The target is the toxin-antitoxin system antitoxin component, a ribbon-helix-helix domain protein, from Lachnospiraceae.

Target sequence: MERIQLYPPENLKNVIQKDAEVKGLSISQLTVDILMQHYGLAVPTENKKALPEIIDEVIEEVKVFIKENPAGTTFDLLTASETFKNIHMVSDGKPSTNRATVGKVFVSKLGKNEFKNVAIVRTQSGAAKKSVNRATLYEIL

Starting minibinder sequence: NNLRIMIYNVLDGIMGGLAKDDKEEFEELEDLRSLIEEFEKETDDKELVKKFKSDYREQVAKFLKKLANQ

Every structure and every verdict on binding here comes from computation rather than measurement.

Trial 1, p.Tyr8Arg/p.Lys20Leu, is predicted to be harmful. In the parent, meaning the best design so far, Tyr8 of helix 1 rests against target Met89, Val90 and Pro95. Binder Lys20, in a loop, hydrogen-bonds to the backbone of target Gly126, close to the like charge of Arg122. Arginine may suit the nonpolar patch poorly, but the variant cannot be placed reliably, so its contacts are unknown.

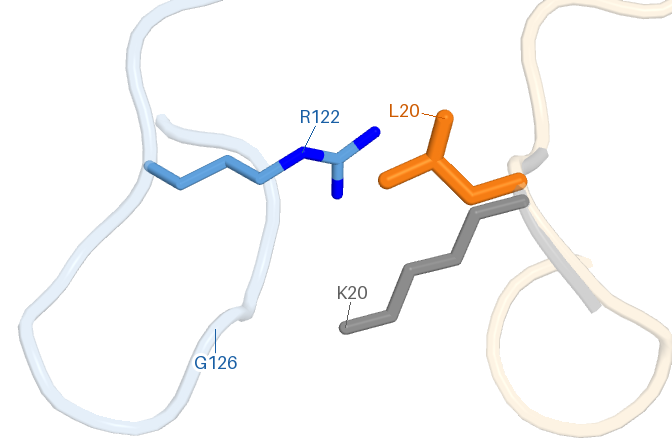
Overlaid on the parent's pose, p.Lys20Leu is shown with the old side chain gray, the new one orange, and target Arg122 and Gly126 blue. Each close-up shows one of several predicted models, with close polar atoms joined by dashes; the description keeps to bonds found in a majority of the models.

In trial 2, p.Tyr8Met/p.Asp45Gly, predicted affinity is lower. Methionine keeps binder position 8 hydrophobic but lacks a flat ring, while glycine may loosen a binder loop where Asp45 makes no lasting target contact. The resulting pose is uncertain, and either substitution could be responsible.

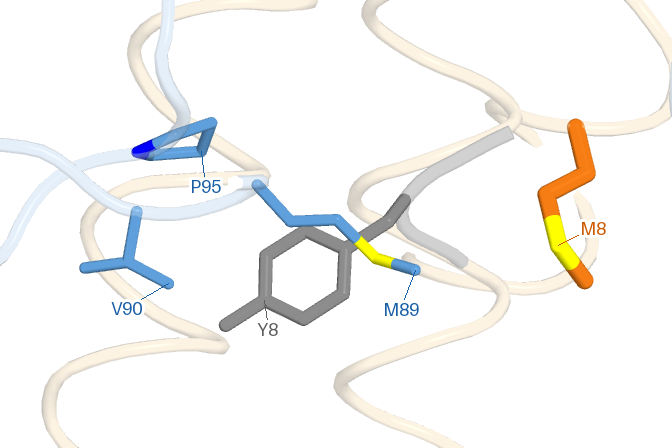
The p.Tyr8Met substitution is overlaid on the parent's pose beside target Met89, Val90 and Pro95.

Trial 3, p.Ile5Glu/p.Lys20Glu, also lowers predicted affinity. Binder Ile5 touches target Asn133 in the parent. Glutamate at binder position 20 might relieve repulsion from target Arg122, but it cannot donate lysine's hydrogen bond, and no dependable pose emerges to show the balance.

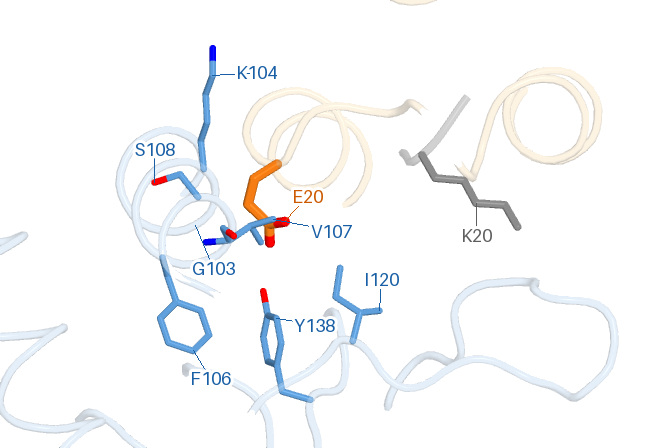
On the parent's pose, p.Lys20Glu appears with target residues including Lys104, Val107 and Tyr138.

Trial 4, p.Asp12Tyr/p.Leu48Glu, is predicted to be very helpful. In binder helix 1, Asp12 meets only target Arg99. Tyrosine keeps that contact, adds packing against target Met89, Pro95 and Ser96, and hydrogen-bonds to the Met89 backbone. Binder position 48, in helix 3, has no stable target contact before or after. A ring filling space along the target loop is thus the likelier explanation, although it is not tested alone. Both substitutions pass into the new parent.

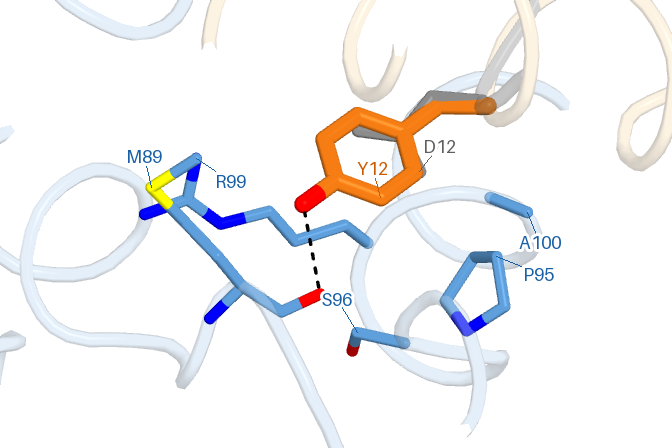
The p.Asp12Tyr substitution is shown among target Met89, Pro95, Ser96, Arg99 and Ala100.

With p.Tyr8Asn/p.Tyr12Arg in trial 5, predicted affinity is far lower. Both binder rings that cover target Met89 and Pro95 give way to polar side chains, and the binder's placement becomes unclear. Lost packing is a plausible cause, perhaps with repulsion between binder Arg12 and target Arg99.

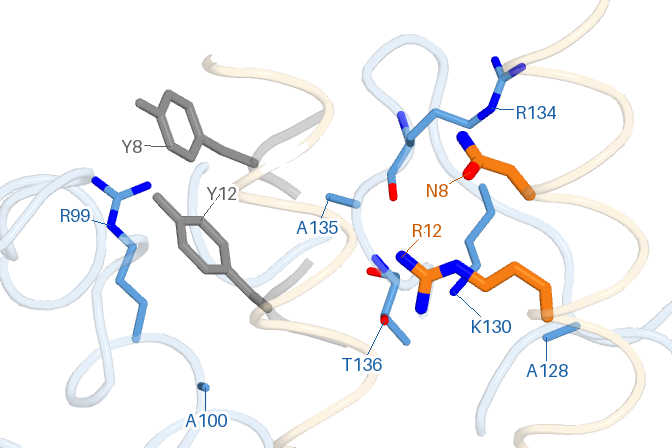
The p.Tyr8Asn/p.Tyr12Arg variant is laid onto the parent's pose, with target residues including Arg99, Ala100 and Arg134.

Trial 6, p.Tyr12Phe/p.Leu18Ile, is predicted to be very harmful. Phenylalanine lacks the hydroxyl that presumably bonds to the target Met89 backbone. Isoleucine branches earlier than binder Leu18, a loop residue lying against target Val107 and Thr136. Either small change could spoil a close fit, though the new contacts are unresolved.

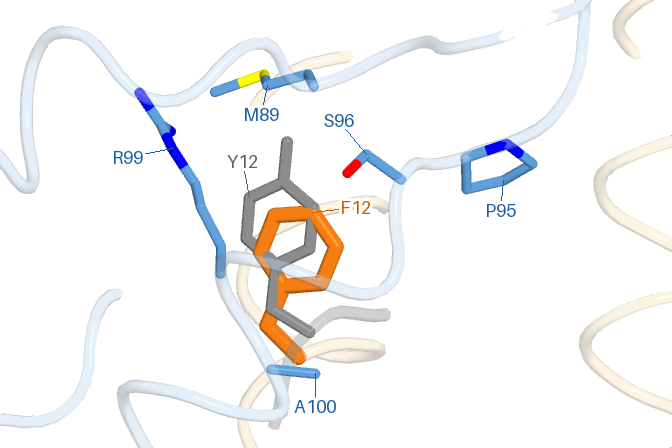
Target Met89, Pro95, Ser96, Arg99 and Ala100 are drawn around p.Tyr12Phe.

Trial 7 makes p.Met6Val/p.Gly16Glu, and predicted affinity falls steeply. In the parent's helix 1, Met6 lies against target Asn133 and Arg134, while Gly16 grazes target Ala100 and Lys104. Valine may be too short and glutamate too bulky, but there is no trustworthy pose to confirm either idea.

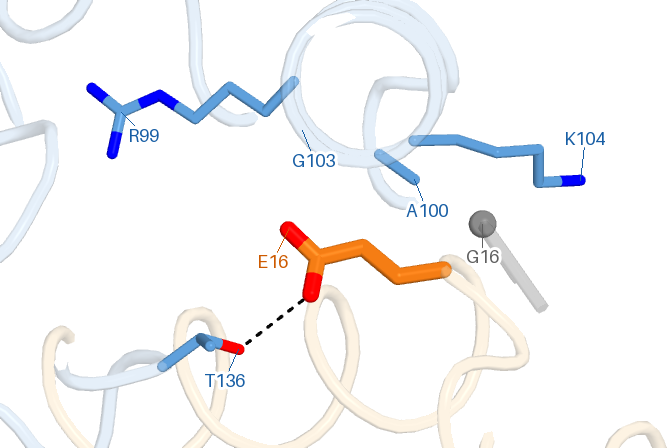
The p.Gly16Glu substitution appears with target Arg99, Ala100, Gly103, Lys104 and Thr136.

For p.Met6His/p.Asp31Thr, trial 8, predicted affinity is again much lower. Both substitutions alter partners of target Arg134: histidine replaces a flexible nonpolar chain, and neutral threonine cannot keep the salt bridge from binder helix 2. The variant has no settled position, possibly because its hold on this arginine weakens.

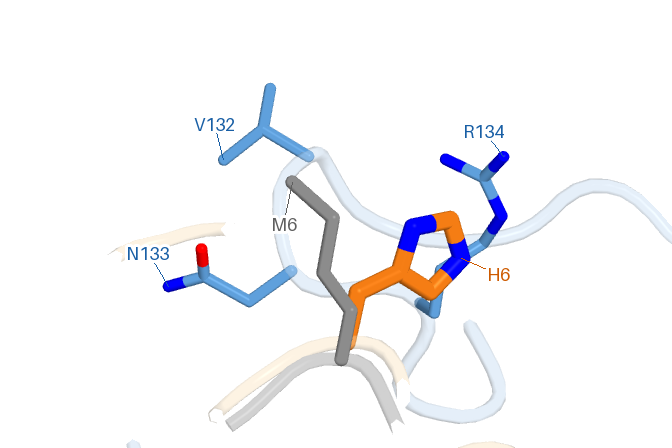
Set on the parent's pose, p.Met6His is shown with target Val132, Asn133 and Arg134.

Trial 9, p.Met6Thr/p.Glu28Asp, is predicted to be strongly harmful. Both side chains shorten, so threonine may fall short of target Asn133 and Arg134, and aspartate may strain the salt bridge from binder helix 2 to target Lys130. The modelled arrangement is too doubtful to tell.

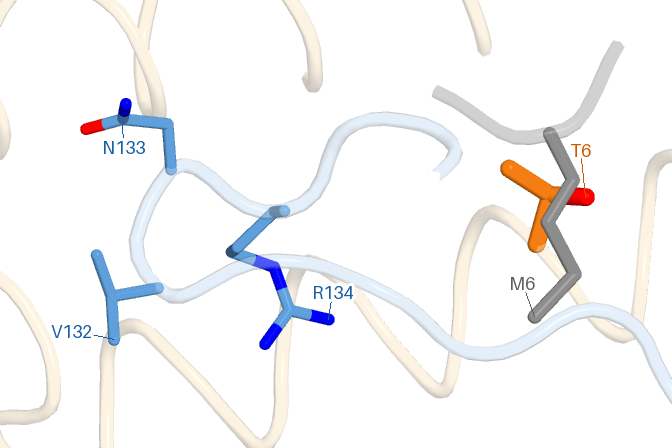
Target Val132, Asn133 and Arg134 accompany p.Met6Thr.

In trial 10, p.Leu35Ser/p.Lys51Ile gives far lower predicted affinity. Binder Leu35, in helix 2, leans on target Arg134, whereas binder Lys51, in helix 3, only brushes target Gly93. Arginine has a nonpolar stem that leucine can cover better than serine, which may explain the loss, although the new pose is unreliable.

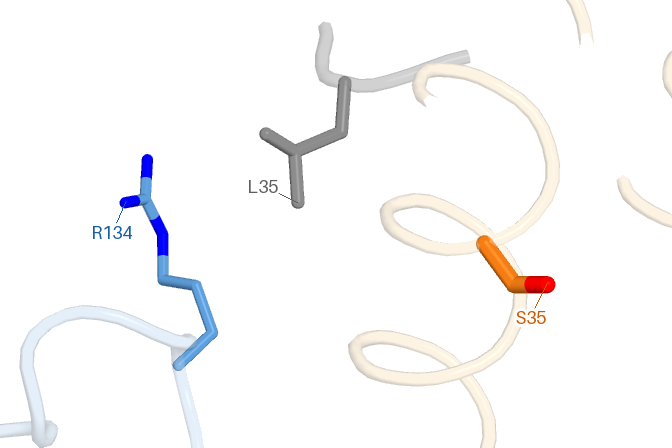
The p.Leu35Ser substitution is overlaid on the parent's pose near target Arg134.

Trial 11, p.Leu35Asp/p.Lys51Tyr, is likewise predicted to be very harmful. Aspartate could in principle pair with target Arg134, yet no convincing complex results. Charge may be a poor replacement for leucine's packing, but both trials at binder position 35 also remove Lys51, so the cause stays open.

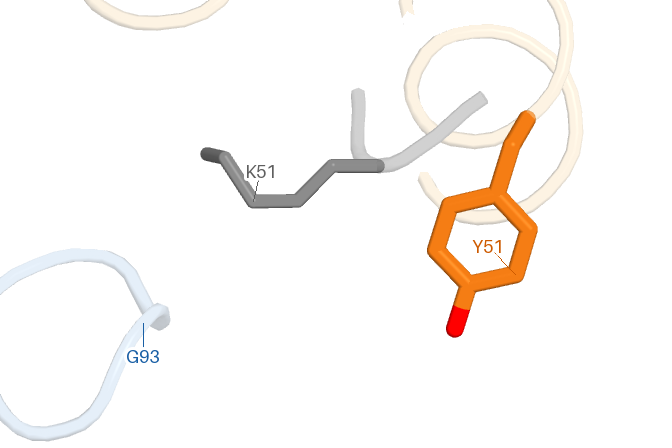
On the parent's pose, p.Lys51Tyr is drawn with target Gly93.

Trial 12 introduces p.Ile5Arg/p.Lys51Arg, and predicted affinity drops sharply. Arginines replace the binder residues beside target Asn133 and Gly93, leaving the placement uncertain. Extra positive charge at binder position 5 may be unwelcome on a target surface already rich in arginine and lysine.

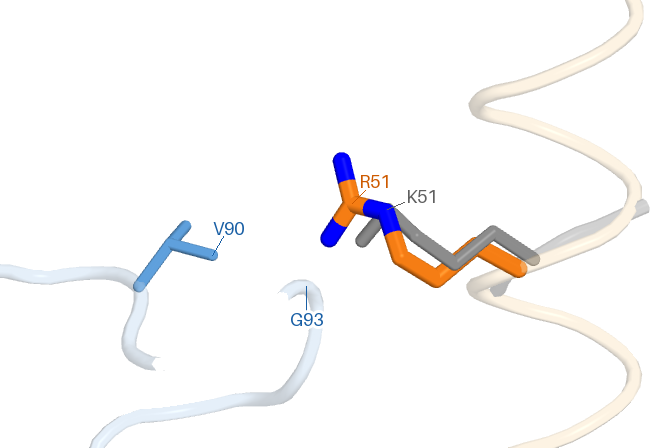
The p.Lys51Arg substitution is laid onto the parent's pose with target Val90 and Gly93.

In trial 13, p.Ile5Glu/p.Tyr8Phe, predicted affinity is higher. Binder residue 5 switches from target Asn133 to Met89. Binder Phe8 keeps the contacts with target Met89, Val90 and Pro95, suggesting that this patch needs the ring but not the hydroxyl. Elsewhere, binder Tyr12 gains contact with target Ala100, and binder Asn9 loses its packing against target Arg134. Neither substitution can be credited alone, and Glu5 also featured in the loss in trial 3. Both are carried into the new parent.

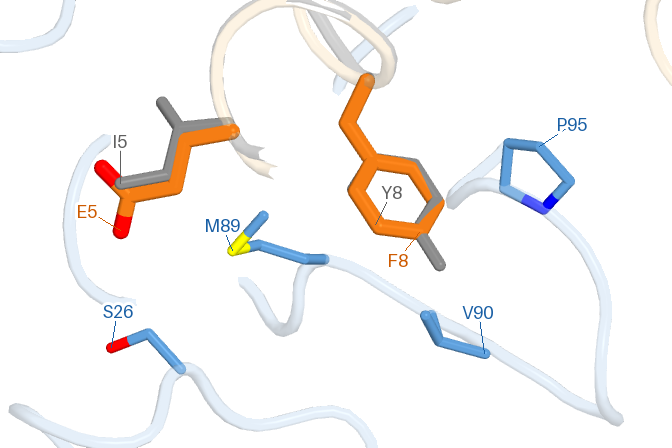
With the old binder laid onto the new pose, p.Ile5Glu/p.Tyr8Phe appears beside target Ser26, Met89, Val90 and Pro95.

Trial 14, p.Asp31Glu/p.Lys50Arg, is predicted to be very harmful. Both charges are preserved, and binder Lys50 has no regular partner on the target, yet the pose becomes ill-defined. The longer acid may fit target Arg134 less well.

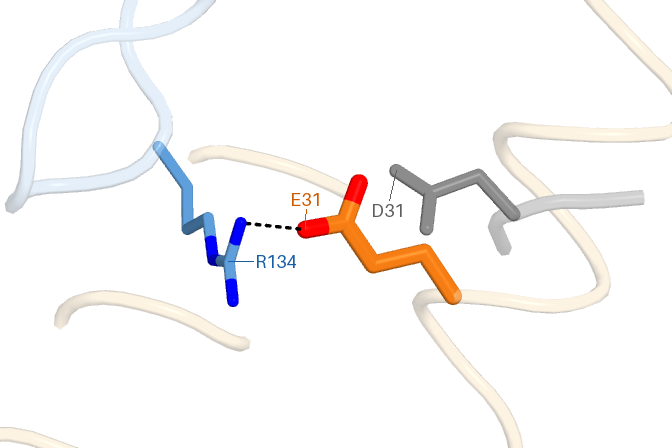
The p.Asp31Glu substitution is shown with target Arg134.

With p.Phe26Leu/p.Asp31Glu in trial 15, predicted affinity is far lower. Here binder Glu31 retains the salt bridge to target Arg134, binder position 26 forms no steady contact with the target either way, and binder Glu24 gains a hydrogen bond to the target Ala128 backbone. These contacts do not explain the loss.

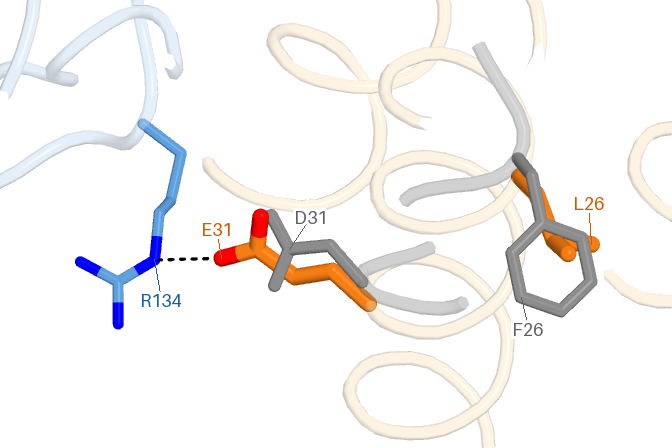
Target Arg134 is drawn with p.Phe26Leu/p.Asp31Glu.

Trial 16, p.Gly16Gln/p.Leu18His, greatly lowers predicted affinity. Glutamine adds bulk close to target Ala100 and Lys104, and the more polar histidine replaces a leucine resting on target Lys104 and Val107. Crowding or poorer packing could be at work, but the variant cannot be positioned with confidence.

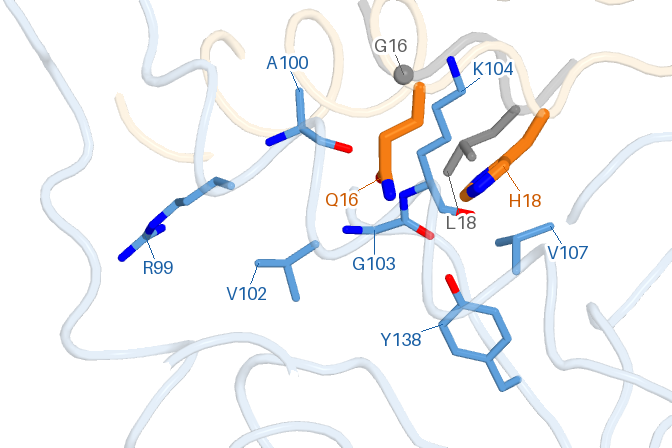
Overlaid on the parent's pose, p.Gly16Gln/p.Leu18His appears with target residues including Ala100, Lys104 and Val107.

In trial 17, p.Met6Glu/p.Tyr12Phe is predicted to be highly harmful. An acid replaces the methionine against target Arg134, and binder position 12 again loses its hydroxyl. No clear pose results. Both Phe12 variants fare badly, consistent with a useful hydrogen bond to target Met89, though neither isolates it.

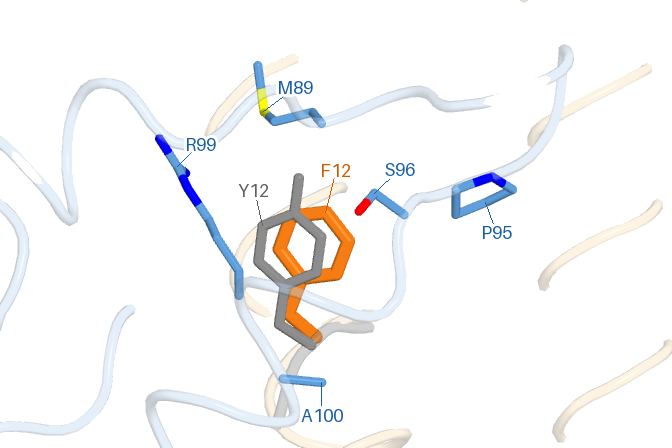
The p.Tyr12Phe substitution sits among target Met89, Pro95, Ser96, Arg99 and Ala100.

Trial 18 makes p.Phe8Leu/p.Gly16Gln, and predicted affinity is much lower. Leucine may cover target Met89, Val90 and Pro95 less well than a ring, and glutamine may again crowd target Ala100 and Lys104. With the placement in doubt, both remain inferences.

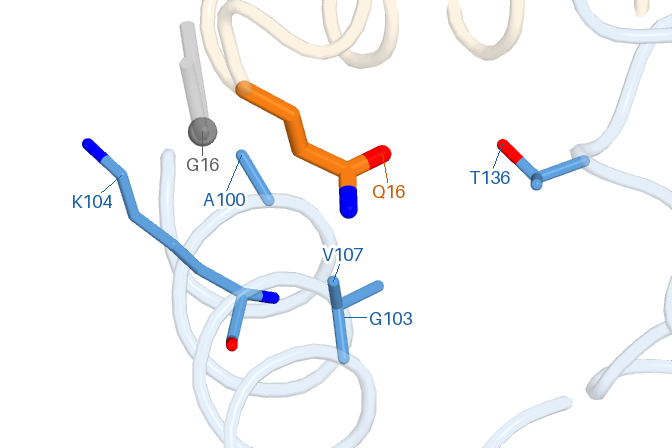
Target Ala100, Gly103, Lys104, Val107 and Thr136 are drawn around p.Gly16Gln.

The best design overall comes from trial 13 and carries p.Ile5Glu/p.Tyr8Phe/p.Asp12Tyr/p.Leu48Glu. Its predicted affinity is far higher than that of the starting design, and its interface is modelled with confidence.

Final sequence: NNLREMIFNVLYGIMGGLAKDDKEEFEELEDLRSLIEEFEKETDDKEEVKKFKSDYREQVAKFLKKLANQ

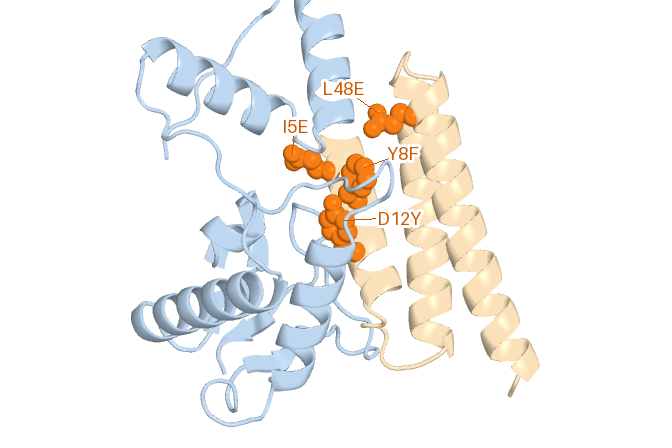
The whole final complex shows the target in pale blue and the binder in pale orange, with side chains that differ from the start as orange spheres.

The predictions favor a binder whose helix 1 lays aromatic rings against target Met89 and Pro95: phenylalanine at position 8, where tyrosine also serves, and tyrosine at 12, hydrogen-bonded to the Met89 backbone. Around target Arg134, they favor nonpolar Met6 and Leu35 together with the short acid Asp31. Near target Lys104, they favor a tiny Gly16 and a hydrophobic Leu18. The best design also keeps a hydrogen bond from Asn9 to the target Asn133 backbone and matches the target's positive charges with acids: Glu24 for target Arg122, Glu28 for target Lys130, and Asp55 and Glu58 for target Lys94.

On the binder, the predictions argue against losing the ring at 8 or the hydroxyl at 12, enlarging 16, placing arginine at 5, or replacing Met6, Leu18, Lys20, Glu28, Asp31, Leu35 or Lys51. Because every trial pairs two substitutions, each of these single-position preferences remains an inference.